The starting design is a nanobody directed at a bacterial acylphosphatase, and it sits with all three CDR loops against the target's beta sheet. All structures and binding outcomes here come from computation rather than measurement.

Starting design: QLQLVESGGGLVQPGGSLRLSCEASGFTFSINVMGWYRQAPGKQRELVAFIDGDGDTLYADSVKGRFTISRDNAKNTVYLQMNSLRPEDTAIYYCAKLIPPSLVPYGGSYGYWGKGTPVTVSS

Target: MSKVCTIAWVHGMVQGVGFRYSTQREALRLGLTGYARNLDDGSVEVLACGEAERVETLIAWLKAGGPRSARVDKVLTQPHQPDREYADFGIRY

The predicted pose of the binder on its target:
Amino acid sequence: MSKVCTIAWVHGMVQGVGFRYSTQREALRLGLTGYARNLDDGSVEVLACGEAERVETLIAWLKAGGPRSARVDKVLTQPHQPDREYADFGIRY
Amino acid sequence: QLQLVESGGGLVQPGGSLRLSCEASGFTFSINVMGWYRQAPGKQRELVAFIDGDGDTLYADSVKGRFTISRDNAKNTVYLQMNSLRPEDTAIYYCAKLIPPSLVPYGGSYGYWGKGTPVTVSS
């Protein structure tokens, strides 16, 4: 009931700069599951599932710029109910 | 069942304006990221503008300040107001609904899109 999933598309200088690994660490710290995945358009797709407040915290962290090594220009978000459950927070390719 | 129908394209002079519309059906429009891609002959399809359900927008650098994306959730319609048009804006413009890449066919990472509406900027 309190578990939600949100997908975020993060645009900027976010590939090749450790962004997915930093996002994974932040998500795990917050107890979230899902994934971070590079897309062909240069963006990173982040699926985050867990307690609504914790998901919102991760999204805010992304919008605030994520790790220092990246430049986040925009984050677009959408509620998303995946067709499978995620037990961890992985890096996807 | 999912349908995206673009309209509003045409021939326009440099410096002119056009407004593209995209009427959507077959999904919950108001929560989905919607937007526009374009493709010129011989070039890769490129992002133009996207807007999420909260109203946050993303623009390609080449169109910032000239194009404005908006949505009308009551009409299930997304719009692209294109001002100060240049010949390099000539392309087929596609309305798009973003989908997670795991659901996107090979060769498309940004979702489902319609037939497109051609825009030609020429004197």

Numbering runs sequentially along each chain, with no antibody scheme. In CDR1, Ile31 rests on target Pro79, Asn32 hydrogen-bonds to target Gln78, and Val33 covers target Trp9 and Leu76. In CDR2, Asp52 bonds to the backbone of target Thr77, and Asp56 pairs with target Lys63. CDR3 sets Leu98 against target Trp9, Pro100 against target Ile7 and His80, and Pro101 against target Leu39 and Glu45.

Each trial makes one or more swaps in the parent sequence, the best binder design up to that point.

## Trial 1

What does shortening a polar CDR1 side chain with N32S do?

Result: The prediction is essentially unchanged, and Asn32 stays. Serine only grazes target Gln78, so the hydrogen bond that asparagine makes there seems to matter little.

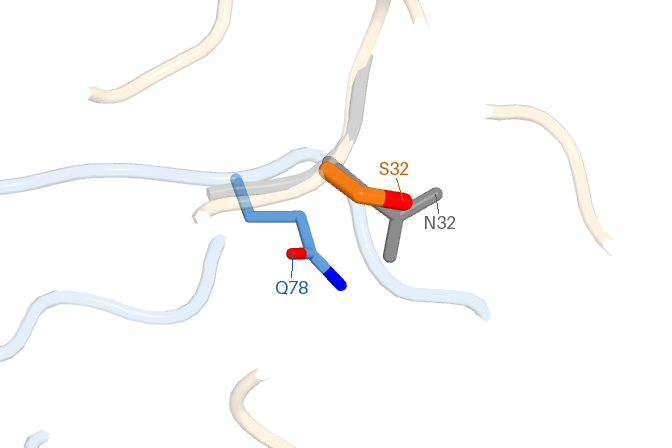
N32S beside target Gln78, with the old side chain gray, the new one orange and the target blue. Only one of the repeated predictions is pictured each time, with dashes for its possible hydrogen bonds; the text counts only contacts that most of the models share.

## Trial 2

How do the larger side chains of N32L+V33R+P101F+S109K fare?

Result: They bring a predicted loss and are dropped. The binder has no reliable placement. Arginine may fit poorly where Val33 meets target Trp9 and Leu76, but no single swap can be blamed.

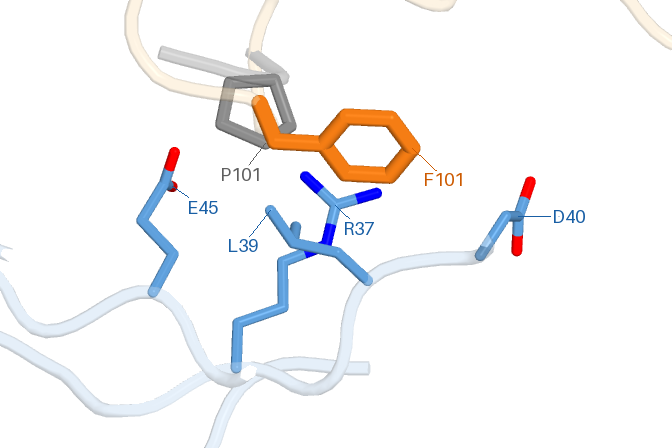
P101F among target Arg37, Leu39, Asp40 and Glu45.

## Trial 3

What if prolines are redistributed, with V33P+D54S+P101G+S102P?

Result: A loss is predicted, and the parent sequence stands. The docking becomes uncertain. Val33's backbone bonds to target Gln78, and proline, having no amide hydrogen, could disrupt that pairing, though the other swaps may contribute.

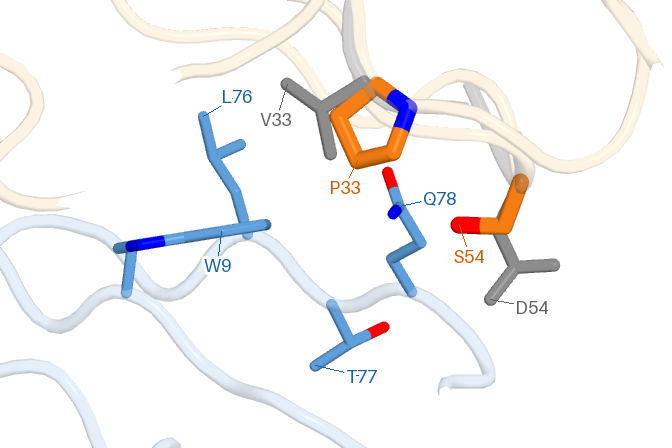
V33P+D54S laid onto the parent sequence's pose, near target Trp9, Leu76, Thr77 and Gln78.

## Trial 4

What follows from D52F+L98I?

Result: The pair is discarded after a predicted loss. No dependable pose emerges. Phenylalanine cannot reproduce Asp52's hydrogen bond to the backbone of target Thr77, and isoleucine might sit differently from Leu98 on target Trp9.

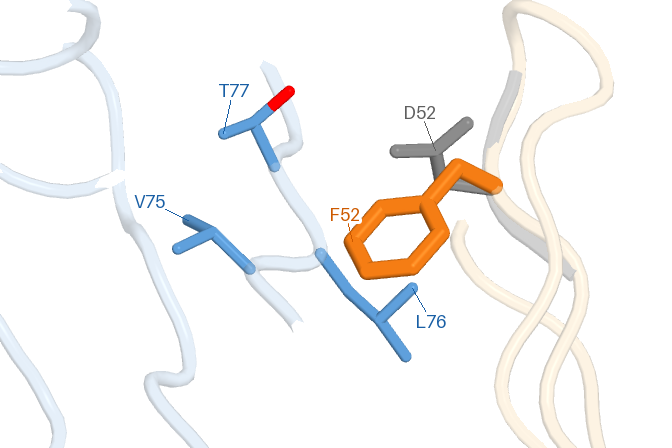
D52F laid onto the parent sequence's pose, by target Val75, Leu76 and Thr77.

## Trial 5

How does CDR3 respond to P101V?

Result: A predicted gain carries Val101 forward. It keeps proline's contacts with target Leu39 and Glu45, reaches target Arg37, and adds a backbone hydrogen bond to that glutamate. Freeing the backbone amide while keeping a compact nonpolar side chain plausibly helps. Binder Tyr110 also picks up a bond to target Asp40.

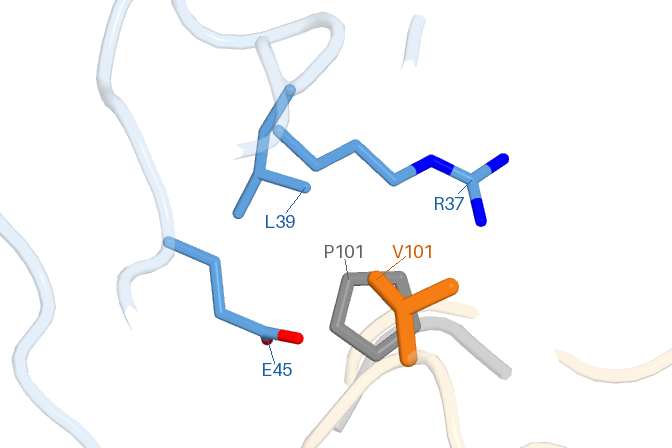
P101V with target Arg37, Leu39 and Glu45.

## Trial 6

What happens when L98R puts a charge beside target Trp9?

Result: The swap gives a predicted gain and is kept. Like leucine, arginine lies against the tryptophan, but it also hydrogen-bonds to target His11 and forms a salt bridge with target Asp41. Its long stem and charged tip appear to suit an aromatic patch with a polar rim. Binder Phe50 also settles onto target Leu76.

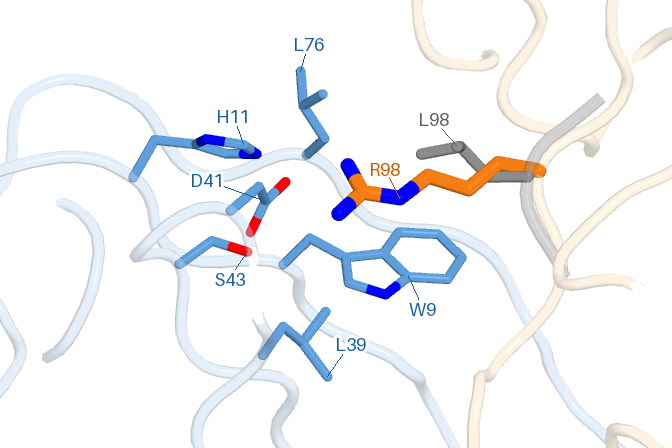
L98R with target Trp9, His11, Asp41 and Leu76.

## Trial 7

Where does N32Q+R98A leave the design?

Result: It shows a predicted loss, so neither swap stays. Gln32 bonds to target Gln78, which Asn32 now hardly reaches. Ala98 still touches target Trp9 but gives up the links to His11 and Asp41, and binder Phe50, Pro100 and Ser102 also lose contacts. Together these probably outweigh the new bond.

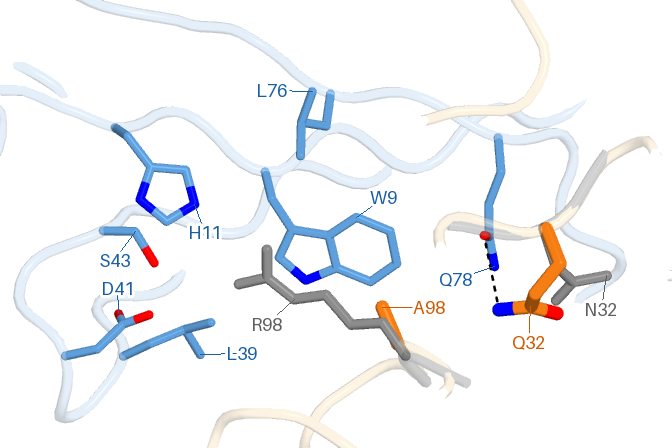
N32Q+R98A with target Trp9, His11, Asp41 and Gln78.

## Trial 8

Does L103R, farther along CDR3, change anything?

Result: The prediction holds level, and Leu103 remains. Arginine keeps the contact with target His80, bonds to the backbone of target Gln81 and pairs with target Asp83. Such bonds may only repay the cost of shedding water and ordering a flexible side chain.

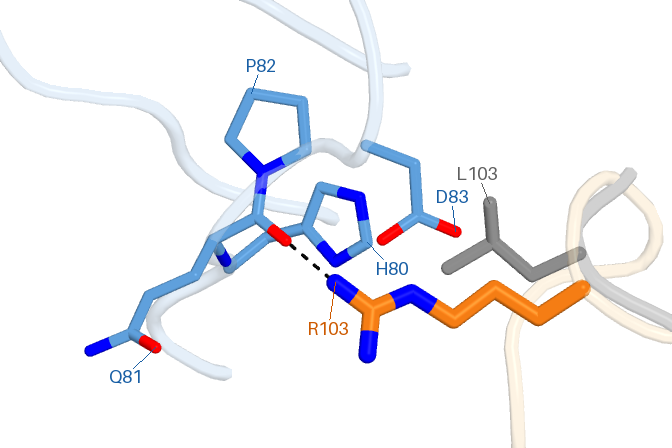
L103R alongside target His80, Gln81, Pro82 and Asp83.

## Trial 9

What comes of trimming two isoleucines with I31V+I99V?

Result: Both valines enter the parent sequence on a predicted gain. Binder position 31 still rests on target Pro79, and position 99 still skims target Trp9 and Glu45. Binder Tyr110 engages target Asp41, while binder Pro100 and Ser102 shed contacts. This exchange offers no clear explanation.

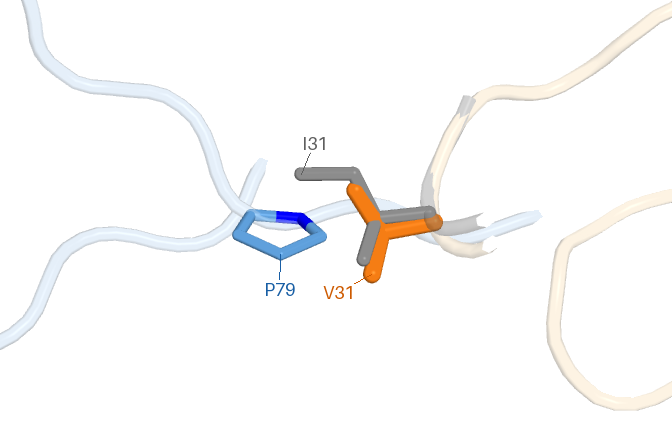
I31V against target Pro79.

## Trial 10

How does V31I+R98L+V101I+S109G compare?

Result: It registers a predicted loss and is set aside. Ile101 preserves valine's contacts, and Gly109, like serine, has no lasting partner. Leu98 forfeits the bond to target His11, a plausible cost given trial 6, although Ile31 may share responsibility.

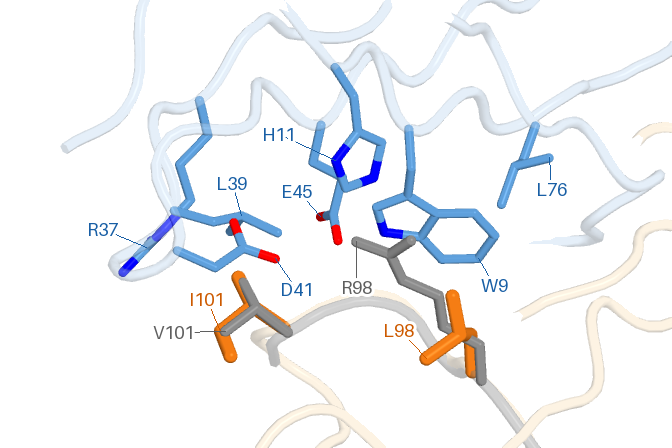
R98L+V101I with target Trp9, His11, Arg37, Leu39 and Glu45.

## Trial 11

What does V31I do alone?

Result: It produces a predicted loss, so Val31 stays. Either residue contacts target Pro79, but with isoleucine, binder Thr57 loses its backbone bond to target Lys74 while binder Leu58 meets target Leu76. The extra bulk may nudge neighbouring CDR2, and the outcome suggests that I31V contributes in trial 9.

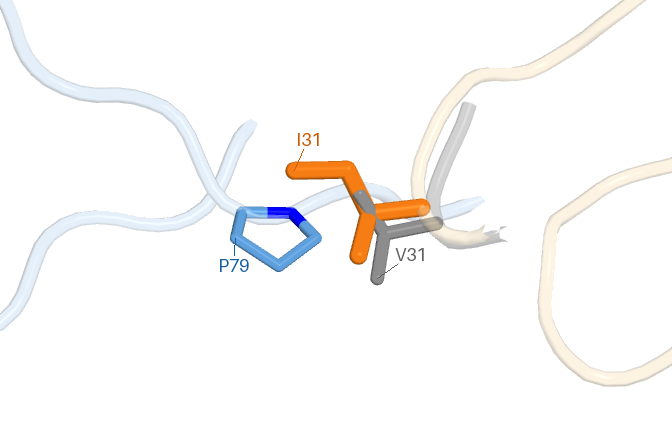
V31I against target Pro79.

## Trial 12

What do the new charges of G53D+Y110R bring?

Result: The predicted loss is large, and both are dropped. Asp53 merely brushes target Thr77 and Pro79, and Arg110 abandons tyrosine's hold on target Asp41. The salt bridge from binder Asp56 to target Lys63 also disappears. Damage in either loop could be responsible.

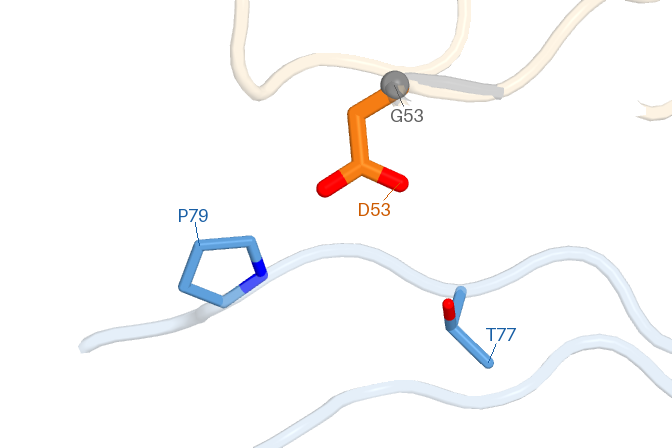
G53D near target Thr77 and Pro79.

## Trial 13

How does trading a ring for a hydroxyl, P100S, turn out?

Result: A predicted loss leaves Pro100 in place. Serine still touches target Ile7 and bonds to target Tyr35 and Glu45, but loses target His80. Binder Thr57 and Tyr110 lose hydrogen bonds too. Proline's shape and rigidity seem worth more than the new polar contacts.

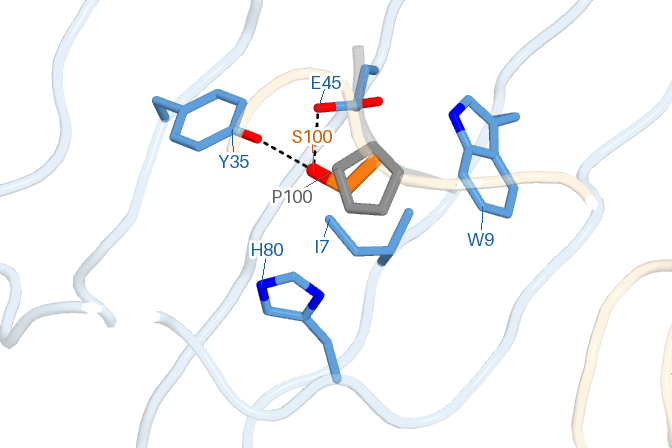
P100S among target Ile7, Trp9, Tyr35, Glu45 and His80.

## Trial 14

What is the effect of V31I+N32S+R98P+V101P?

Result: A large loss is predicted, and nothing carries forward. Pro98 lacks arginine's bond to target His11, while Pro101 surrenders the backbone bond to target Glu45 and the contact with Leu39. The binder shifts on the sheet, perhaps because the prolines reshape CDR3.

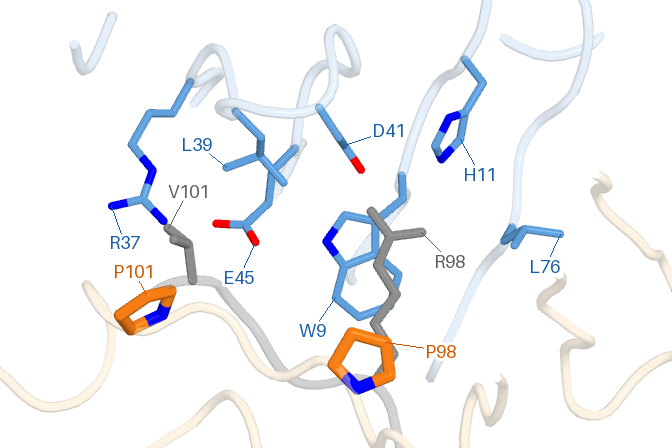
R98P+V101P with target Trp9, His11, Arg37, Leu39 and Glu45.

## Trial 15

What about V99I+L103S+Y106R+G111F, all within CDR3?

Result: The set earns a predicted gain and joins the parent sequence. None of these positions makes more than glancing contact, before or after. Elsewhere, binder Arg98 adds a bond to target Ser43, Pro100 meets target Trp9, and Val101 leans on target Glu45 in place of Leu39, while Tyr110 loses its bond to target Asp41. The benefit may come through loop shape, with no swap separately credited.

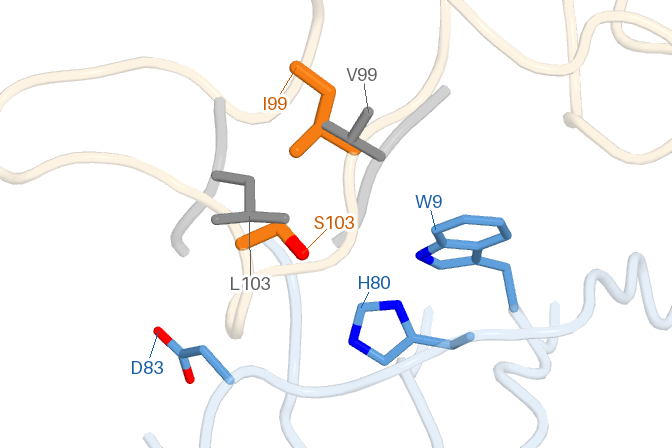
V99I+L103S near target Trp9, His80 and Asp83.

## Trial 16

How does the interface take N32Q+D52F+D56Q+V101N?

Result: With a large predicted loss, the variant is discarded. Its position on the target is unresolved. Likely costs include removing the aspartates that engage target Thr77 and Lys63, and replacing the valine that lies against target Arg37.

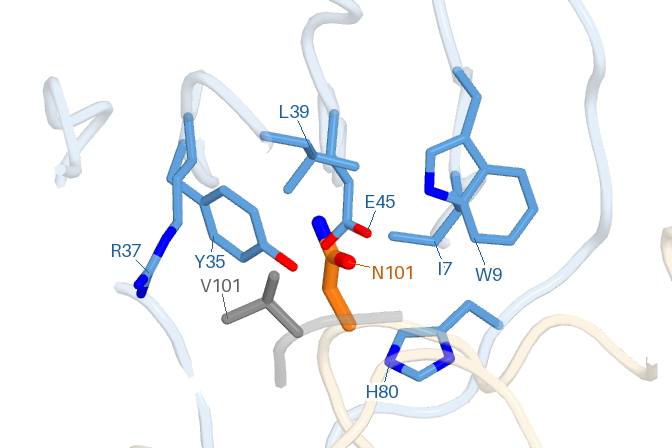
V101N laid onto the parent sequence's pose, near target Tyr35, Arg37, Leu39 and Glu45.

## Trial 17

Which way does R98P+V104L move the prediction?

Result: It yields a large predicted loss and is not kept. Pro98 touches target Trp9 but cannot replace arginine's bonds to target His11, Ser43 and Asp41. Binder position 104 has no stable contact either way, making R98P the likelier cause.

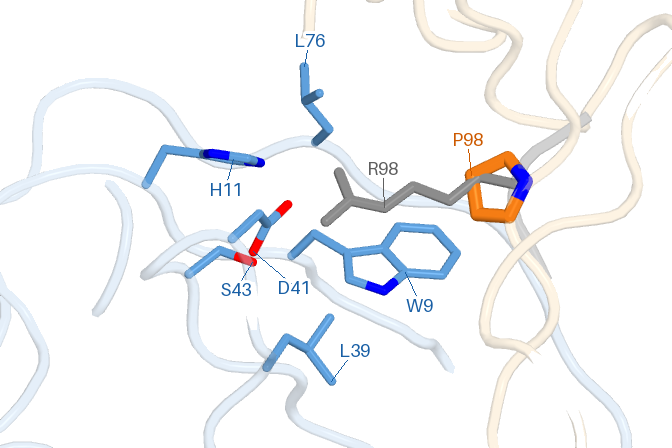
R98P with target Trp9, His11, Asp41 and Ser43.

## Trial 18

What do the rings of V31W+N32P+V33Y+P100Y do?

Result: The predicted loss is large, and the parent sequence is retained. No convincing binding arrangement appears. Aromatics may crowd the places where compact residues meet target Pro79, Trp9, Leu76 and Ile7, and Pro32 could distort CDR1.

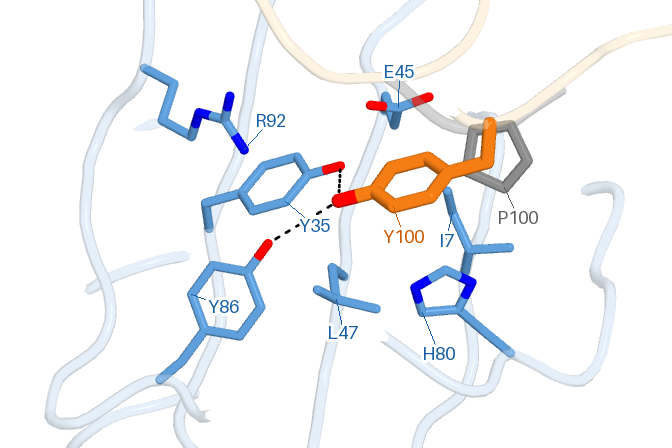
P100Y among target Ile7, Tyr35, Glu45, His80 and Tyr86.

## What this target wants

The best design overall comes from trial 15 and represents a large predicted gain over the start, with a confidently modelled interface. It carries I31V+L98R+P101V+L103S+Y106R+G111F, position 99 having returned to isoleucine.

Final design: QLQLVESGGGLVQPGGSLRLSCEASGFTFSVNVMGWYRQAPGKQRELVAFIDGDGDTLYADSVKGRFTISRDNAKNTVYLQMNSLRPEDTAIYYCAKRIPVSSVPRGGSYFYWGKGTPVTVSS

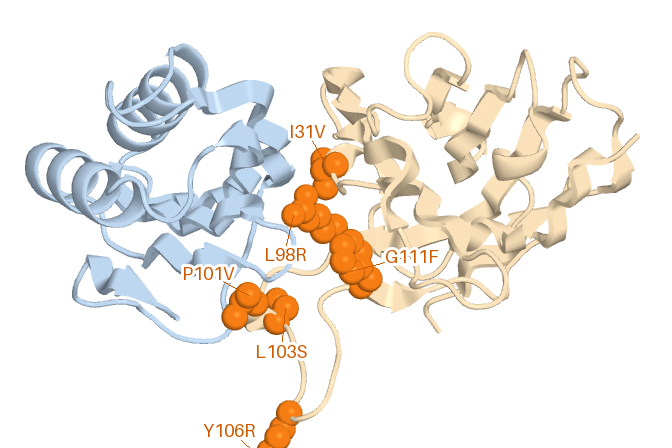
The final complex, with the target pale blue, the binder pale orange and side chains that differ from the start as orange spheres.

The predictions favor compact nonpolar side chains on the sheet, supported by well-placed polar bonds. Single swaps give the clearest preferences: valine over isoleucine at binder position 31, on target Pro79; arginine at 98, crossing target Trp9 toward His11, Asp41 and Ser43; proline at 100, against target Ile7 and His80; and valine over proline at 101, with its backbone bonded to target Glu45.

On the weaker evidence of combined swaps, they favor keeping Val33 on target Trp9 and Leu76, Asp52 at target Thr77, and Asp56 opposite target Lys63. Binder Phe50 and Leu58 near target His11, and Ser102 at target Tyr35 and His80, complete the modelled interface, though none is tested alone.

The predictions discourage stripping position 98 of its polar reach, and they disfavor combinations that put bulky residues at 33, 52 or 100. Extra hydrogen bonds or salt bridges do not by themselves ensure a predicted gain, as positions 100 and 103 show.